# A helical minibinder against a thioredoxin-like fold

A methionine, set in a loop just ahead of a cluster of cysteines, was the most distinctive residue of this binding site. It belonged to the target, a thioredoxin-like fold domain-containing protein from an Actinomycetota bacterium.

Target sequence, possibly one domain of the protein: MTKMEILHMPGCSCCNQAIGYAENLKKEFDLEVETIDMTKNPEVVDKYNIRTSPGIVINGKLVSIGETTEQDMRKLLQEEQSK

Starting sequence of the 88-residue minibinder: SPEEERAAEELLSKLAAALEKNAKKMSKRVYNRVKAIIEKMQKRRSEITLENLQSIAAIIMEAGYKEIGWEFLLIIVEYIKKARALNQ

This is the structural model for those sequences.
């Protein structure tokens, strides 16, 4: 099972888009998705040294920051599965 | 402890400075809401809570001031790291 964490914050429309993409991708991948509000969990900001939103973490590794697309997220999951 | 008081003073000083540095870039409503929270914490150290700190960042980010919101969030993260280290 692949674990994805989406690091987000209030007022971030790009974050809401990424969350929606992840829910769609659960239909294609054996995928667990957790959303993490960085304003409520500030320790993740330090952990991943992140400076913008959203952040996409796959199996403990930050693999994307900022605005993304469902296709780009699919590619990241396909790359994770080919390891 | 003296180290806890120093960390709180540093936090409040940095938050106040960041607010005034960015005052002209924010609506008066957002500025006043954030200022009120900072002043409450300046008056009473017991008001330095996770809830109040998180509210500052959330208010700014929800208003769309993304770069400013990140500046405040990073100040808050630095404080939380120090506070956790002192309580080990």
């Amino acid at each position: 099972m692949t674990k994805m964490e989406i690091l987000h914050m209030p007022g971030c429309s790009c974050c809401n888009q990424a969350i929606g993409y992840a829910e769609n991708l659960k239909k294609e991948f054996d995928l667990e998705v957790e959303t993490i509000d960085m304003t409520k969990n500030p320790e993740v900001v330090d952990k991943y040294n992140i400076r913008t939103s959203p952040g996409i973490v796959i199996n403990g590794k930050l693999v994307s920051i900022g605005e993304t697309t469902e296709q780009d997220m699919r590619k990241l999951l396909q790359e994770e599965q080919s390891k | 402890s003296p180290e806890e008081e120093r960390a709180a003073e540093e936090l409040l000083s940095k938050l106040a400075a960041a607010l005034e540095k960015n005052a002209k870039k924010m609506s008066k409503r957002v500025y006043n809401r954030v200022k009120a929270i900072i002043e409450k914490m300046q008056k009473r150290r017991s008001e330095i809570t996770l809830e109040n700190l998180q509210s500052i960042a959330a208010i700014i980010m929800e208003a769309g001031y993304k770069e400013i919101g990140w500046e405040f969030l990073l100040i808050i993260v630095e404080y939380i790291k120090k506070a956790r280290a002192l309580n080990q």

All structures and binding outcomes here were computed, and none was measured. At each step, a script made one or two changes to the best design so far, called the template.

At the start, the binder's helix 3 placed Met61 against that methionine, target Met9, with Glu62 on target Pro10 and Gln54 on target Thr39 and Lys40. On helix 4, binder Trp70 nestled among target Met9, Met38, Val45, Ile50, Arg51 and Thr52. Farther along, binder Val77 rested on target Pro42 and Val45, and binder Lys81 formed a salt bridge with target Asp46.

## The two contact helices

Step 1 introduced A63G in helix 3, and predicted binding stayed about the same, so the template was kept. Neither residue made a lasting contact with the target. Glycine usually destabilizes a helix, but no clear cost appeared here.

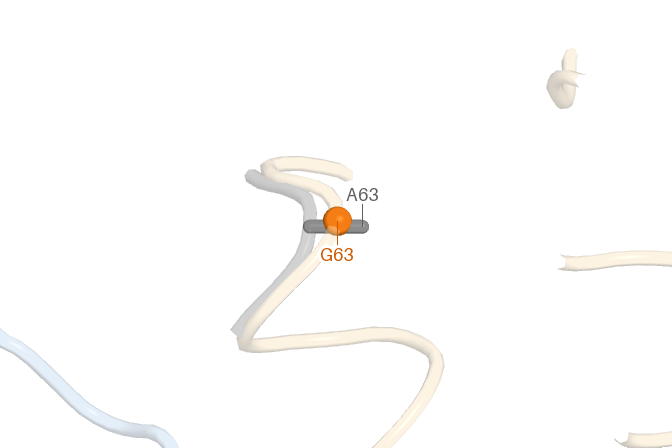
A63G, with the old binder laid onto the new pose; old side chains are gray, new ones orange and target residues blue, though none is near enough to draw here. Only one of the repeated predictions is pictured each time, with dashes for its possible hydrogen bonds; a bond that most other predictions lack is treated as absent in the text.

Step 2, E62D+K81E, was predicted to bind much worse. Binder Glu62 had touched target Pro10 and binder Lys81 had paired with target Asp46, but the variant could not be placed reliably. A glutamate facing Asp46 would plausibly turn attraction into repulsion, although the shorter side chain at 62 may also have contributed.

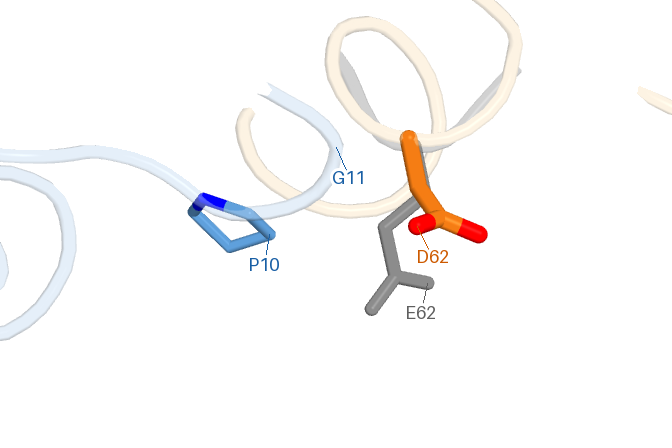
E62D beside target Pro10 and Gly11.

With V77F+K81I in step 3, the design was predicted to bind worse. Its position on the target was again uncertain. Isoleucine could not keep the salt bridge to target Asp46, and phenylalanine may have been too bulky for valine's place on target Pro42 and Val45.

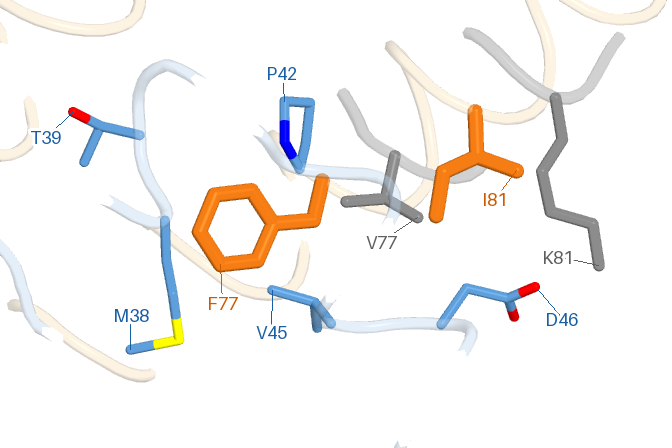
V77F+K81I with target Met38, Thr39, Pro42, Val45 and Asp46.

## Around target Met9, Thr39 and Pro42

In step 4, M61F on helix 3 was predicted to bind much better. The phenylalanine kept methionine's contact with target Met9 and also reached Thr39, while binder Leu50 gained a contact with target Pro42. A broad, rigid ring probably filled the space between the two target loops more fully. This design became the template.

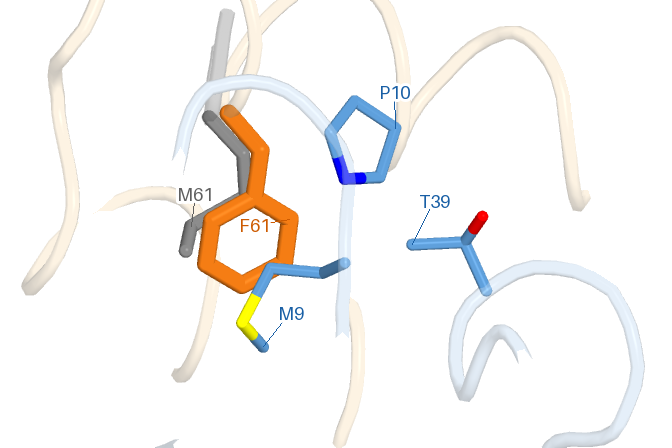
M61F with target Met9, Pro10 and Thr39.

Step 5 made A57L, one helical turn from binder Phe61, and was predicted to bind worse. Leucine lay against target Thr39 just as alanine had, and binder Gln54 lost its contact with that threonine. In this setting, the extra bulk seemed to displace a neighbor without finding a new partner.

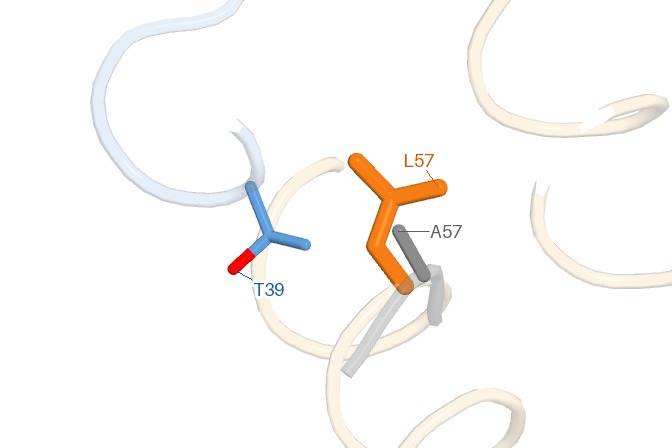
A57L beside target Thr39.

R29K+F61M, in step 6, was predicted to bind much worse. Binder position 29, on helix 2, had no stable contact before or after. The restored Met61 touched target Met9 and Pro10 but gave up Thr39. Since this reversed step 4, losing the ring was the likelier cause.

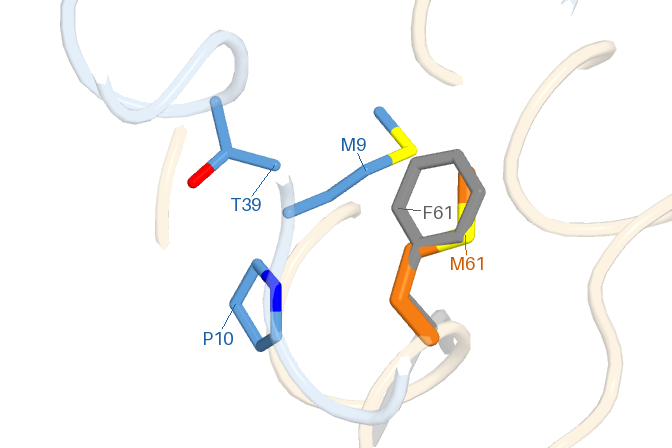
F61M with target Met9, Pro10 and Thr39.

Step 7 put V77L+R84P into helix 4, giving a design predicted to bind much worse. In the template, binder Val77 touched target Pro42, Val45 and Asp46, and binder Arg84 formed a salt bridge with target Glu43. No dependable pose emerged for the variant. Proline removed the charge and may have disrupted the helix, but its effect could not be separated from leucine's.

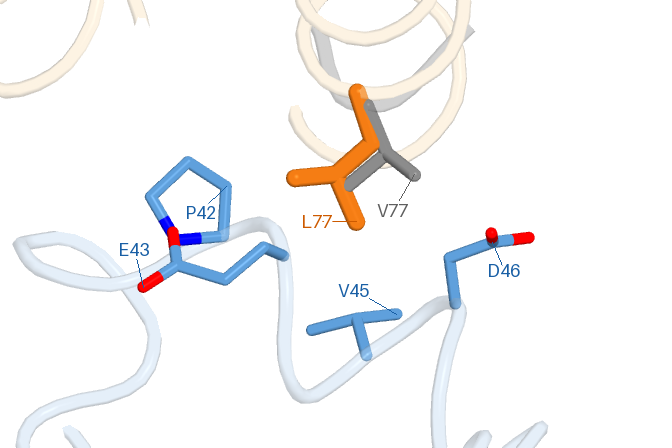
V77L, with the variant laid onto the earlier pose, near target Pro42, Glu43, Val45 and Asp46.

The A57V variant of step 8 was predicted to bind worse. Valine, like alanine, touched only target Thr39. Binder Gln54 gained a hydrogen bond to that residue's backbone, but binder Arg84 lost its salt bridge to target Glu43. That loss, or valine's poorer fit to a helix, may have outweighed the gain.

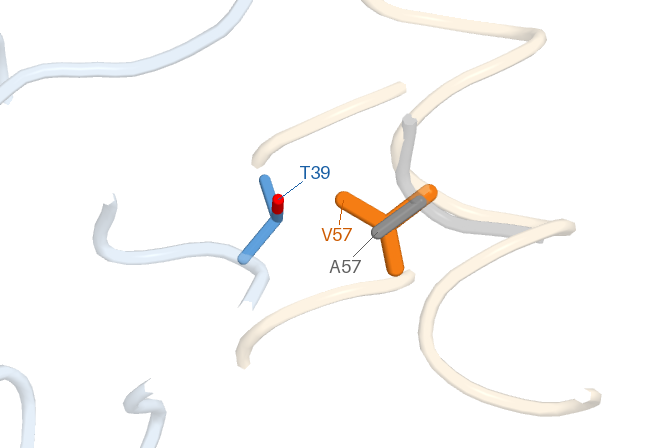
A57V beside target Thr39.

Step 9 tried A58N on helix 3, which was predicted to bind much worse. Both side chains only grazed target Pro10 and Thr39, and binder Leu50 came away from target Pro42. These small differences did not explain so large a drop.

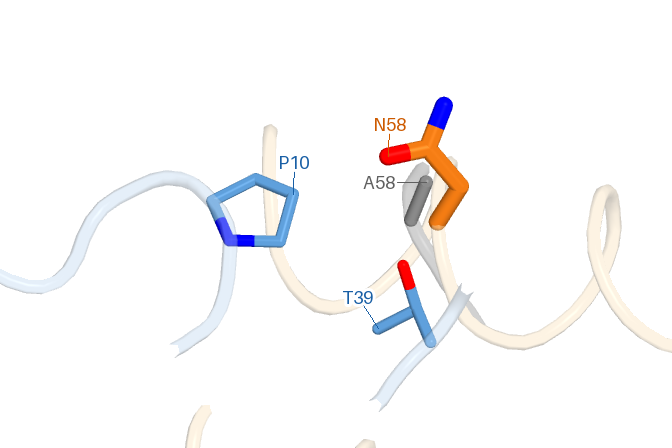
A58N with target Pro10 and Thr39.

## Along helix 4 and the neighboring helices

For F61Y+L74H in step 10, predicted binding was much worse. Binder Tyr61 kept target Met9 but lost Thr39, and His74 on helix 4 lost leucine's contact with target Arg51. The binder shifted, with its Gln54 leaving target Lys40 for Pro10 and a hydrogen bond to Asp37. Both changes added polarity where nonpolar side chains had packed, and either could have been responsible.

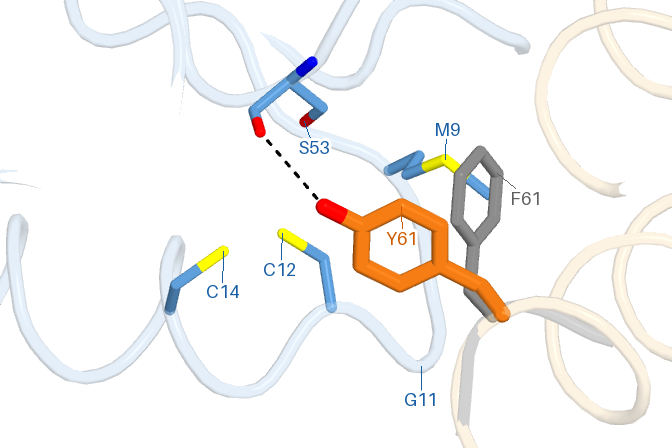
F61Y, with the old binder laid onto the new pose, near target Met9, Gly11, Cys12, Cys14 and Ser53.

Step 11, E62Y+V77W, was predicted to bind much worse. Binder Tyr62 added target Gly11 to the existing Pro10 contact, while binder Trp77 traded target Val45 for Glu43. Binder Leu50 and Ile80 both left target Pro42, and binder Lys81 no longer packed against target Asp46. The large indole may have pushed its neighbors off the surface, though it was not tested alone.

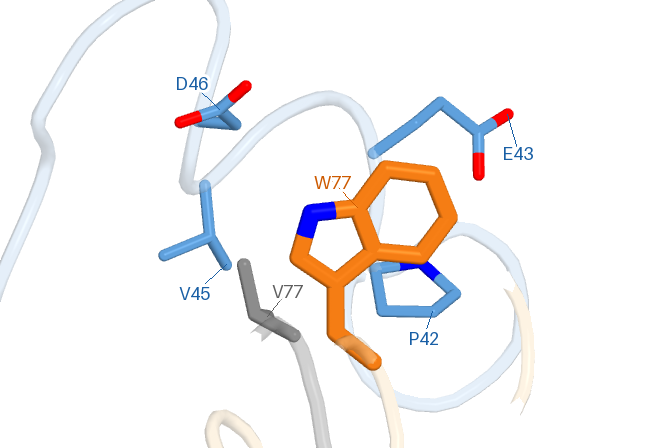
V77W with target Pro42, Glu43, Val45 and Asp46.

Step 12 brought W70E+K81E, and the design was predicted to bind much worse. It had no trustworthy placement on the target. Binder Trp70 had filled a largely nonpolar hollow around target Met9, Met38, Val45 and Ile50, where a smaller, charged glutamate would be expected to fit poorly. The charge reversal opposite target Asp46 offered a second explanation.

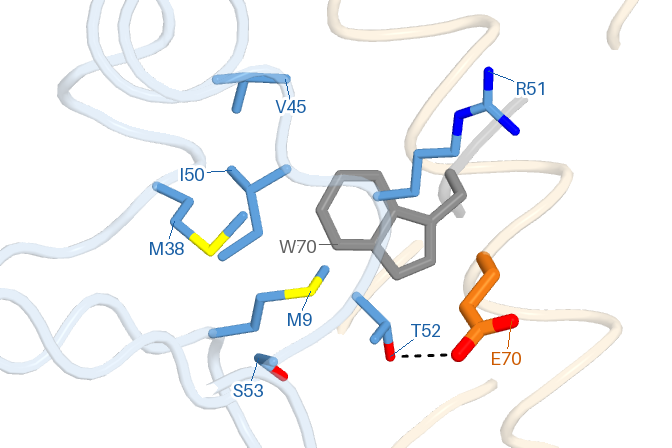
W70E among target Met9, Met38, Val45, Ile50, Arg51, Thr52 and Ser53.

In step 13, A58M+L73F was predicted to bind much worse. Binder Met58 settled on target Pro10, which alanine had only brushed, and Phe73 on helix 4 reached beyond target Val45 to Met9, Met38, Thr39 and Pro42. However, binder Leu50 lost target Pro42, and binder Gln54 lost its packing and backbone hydrogen bond with target Lys40. The larger side chains apparently gained contacts at the expense of the overall fit.

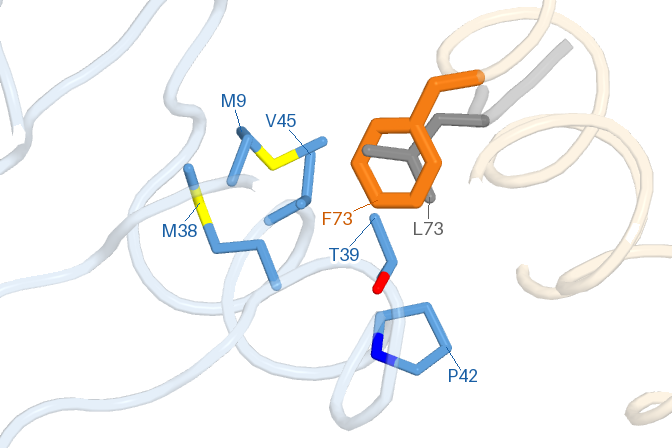
L73F with target Met9, Met38, Thr39, Pro42 and Val45.

A16S, in step 14, left predicted binding essentially unchanged and was not carried forward. Neither alanine nor serine at this helix 1 position engaged the target.

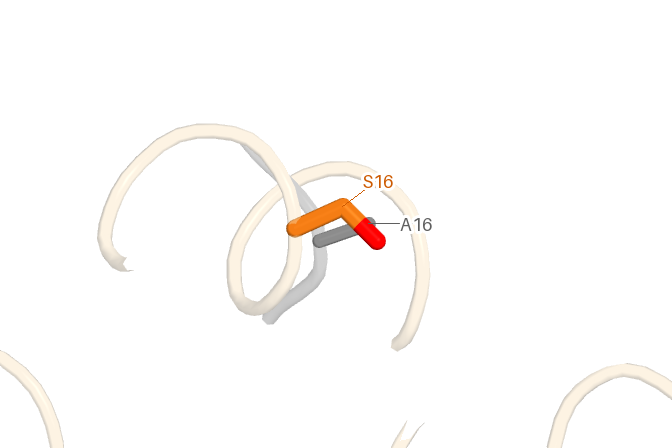
A16S, with no target residue near enough to draw.

Step 15 combined L73F+L74Q and was predicted to bind much worse. Binder Phe73 again spread from target Val45 onto Met9, Met38 and Thr39, while binder Gln74 scarcely reached target Arg51. The pose moved, drawing binder Gln54 and Ala58 onto target Pro10 and breaking the Gln54 hydrogen bond to target Lys40. Phe73 was a shared suspect with step 13, but it had a companion change both times.

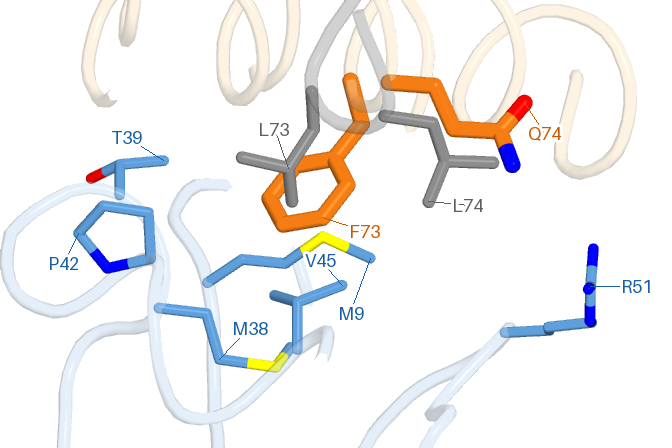
L73F+L74Q with target Met9, Met38, Thr39, Pro42, Val45 and Arg51.

## Binder position 57 and its surroundings

The A57H+K81H design of step 16 was predicted to bind much worse. It could not be positioned with confidence, so its contacts were unknown. Histidine may have fitted poorly against target Thr39 and, being mostly neutral, would be a weak substitute for lysine opposite target Asp46.

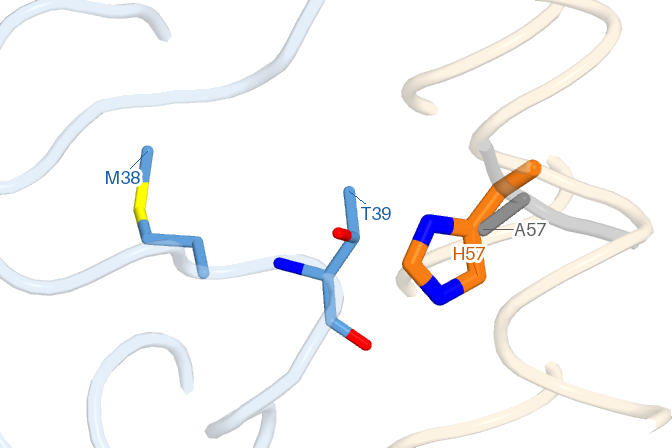
A57H beside target Met38 and Thr39.

In step 17, A57V+F61Y was predicted to bind about as well as the template, which was retained. The binder nevertheless shifted. Its residue 57 moved from target Thr39 to Met9, and its Tyr61 lay along target Met9, Gly11 and Cys12. Binder Gln54 exchanged target Lys40 for Pro10 and a hydrogen bond to Thr39. Valine alone had been unfavorable, so its effect seemed to depend on its neighbor at 61.

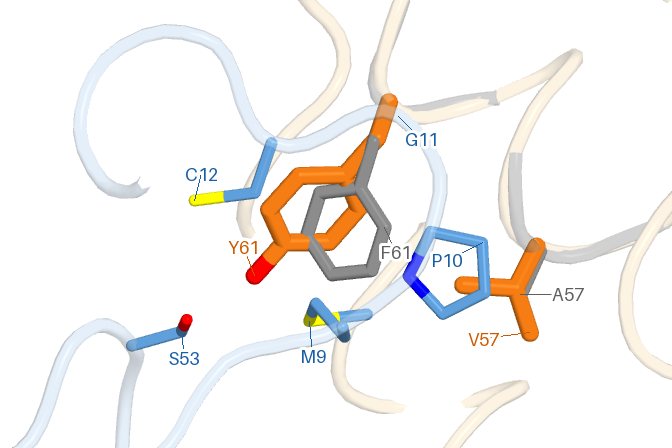
A57V+F61Y, with the old binder laid onto the new pose, near target Met9, Pro10, Gly11, Cys12 and Ser53.

Step 18 combined A57L+F61M and was predicted to bind much better, becoming the new template. In a shifted pose, binder residue 57 left target Thr39 to cover Met9 and Pro10, while binder Met61 stretched along target Met9, Gly11 and Cys12. Binder Gln54 and Ala58 also closed onto target Pro10, and Gln54 moved its hydrogen bond from target Lys40 to Thr39. Binder Leu50 let go of target Pro42.

Similar shifts had brought no benefit in steps 10, 15 and 17, so the pairing of side chains probably mattered more than the movement itself. Leu57 had been unfavorable beside Phe61, and Met61 had trailed phenylalanine beside Ala57. A flexible methionine may have let leucine settle on the target loop in a way the rigid ring did not.

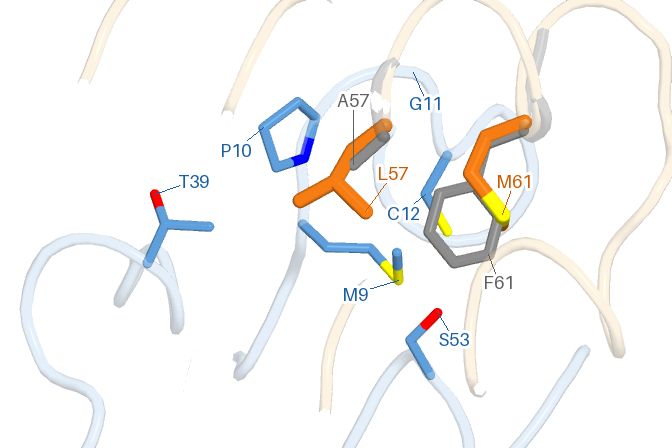
A57L+F61M, with the old binder laid onto the new pose, near target Met9, Pro10, Gly11, Cys12, Thr39 and Ser53.

With L57N in step 19, the design was predicted to bind worse. Asparagine only skimmed target Met9 and Pro10, where leucine had packed. The two side chains are broadly similar in size, which suggested that this patch favored leucine's nonpolar surface over an amide. A new contact between binder Arg84 and target Pro42 did not compensate.

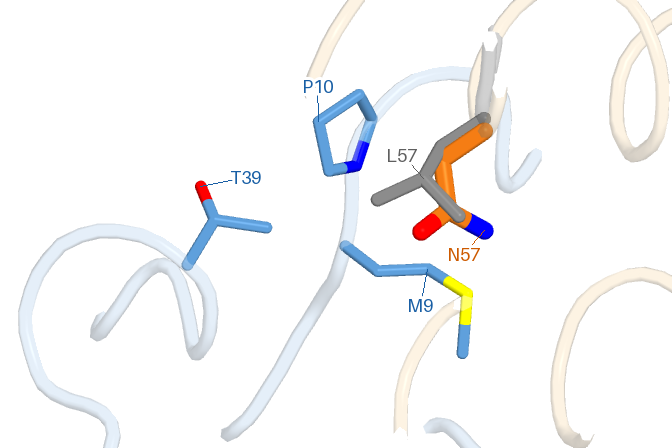
L57N with target Met9, Pro10 and Thr39.

## The interface as a whole

The best design overall came from step 18: SPEEERAAEELLSKLAAALEKNAKKMSKRVYNRVKAIIEKMQKRRSEITLENLQSILAIIMEAGYKEIGWEFLLIIVEYIKKARALNQ

It was predicted to bind much better than the starting design, with a confidently modelled interface. Because position 61 had returned to methionine, A57L was the only net change. The same substitution that hurt predicted binding beside Phe61 thus accounted for the whole gain beside Met61.

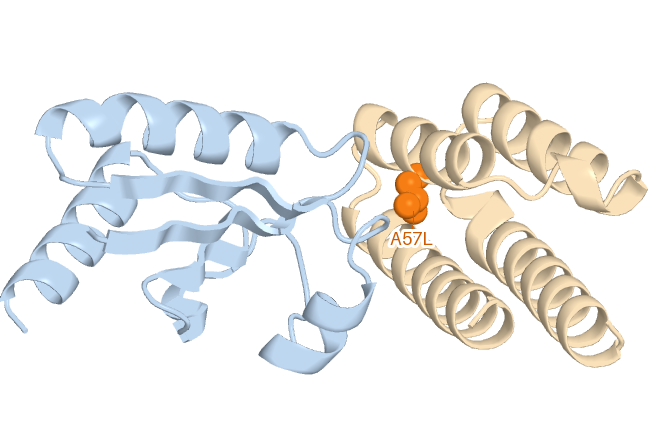
The final complex, with the target pale blue, the binder pale orange and the side chain that differs from the start, Leu57, as orange spheres.

On helix 3, the predictions favored nonpolar cover for the target loop from Met9 to Cys12, best supplied by leucine at 57 with a flexible methionine at 61. Beside them, the binder kept a small Ala58 against target Pro10 and a Gln54 that hydrogen-bonded to target Thr39.

On helix 4, the favored design kept the large aromatic Trp70 in the hollow by target Met9, Met38 and Ile50, where it also hydrogen-bonded to the backbone of target Arg51. The binder's aliphatic Leu73, Val77 and Ile80 continued the packing toward target Pro42 and Val45. Positive charges flanked this strip, with binder Lys66 paired to target Glu67 and binder Lys81 to target Asp46.

The predictions disfavored asparagine at binder position 57 or 58, and leucine or valine at 57 beside Phe61. On the less certain evidence of paired changes, they also argued against enlarging Leu73 or Val77, making Leu74 polar, replacing Trp70 with an acid, putting proline at 84, or giving up the positive charge at 81.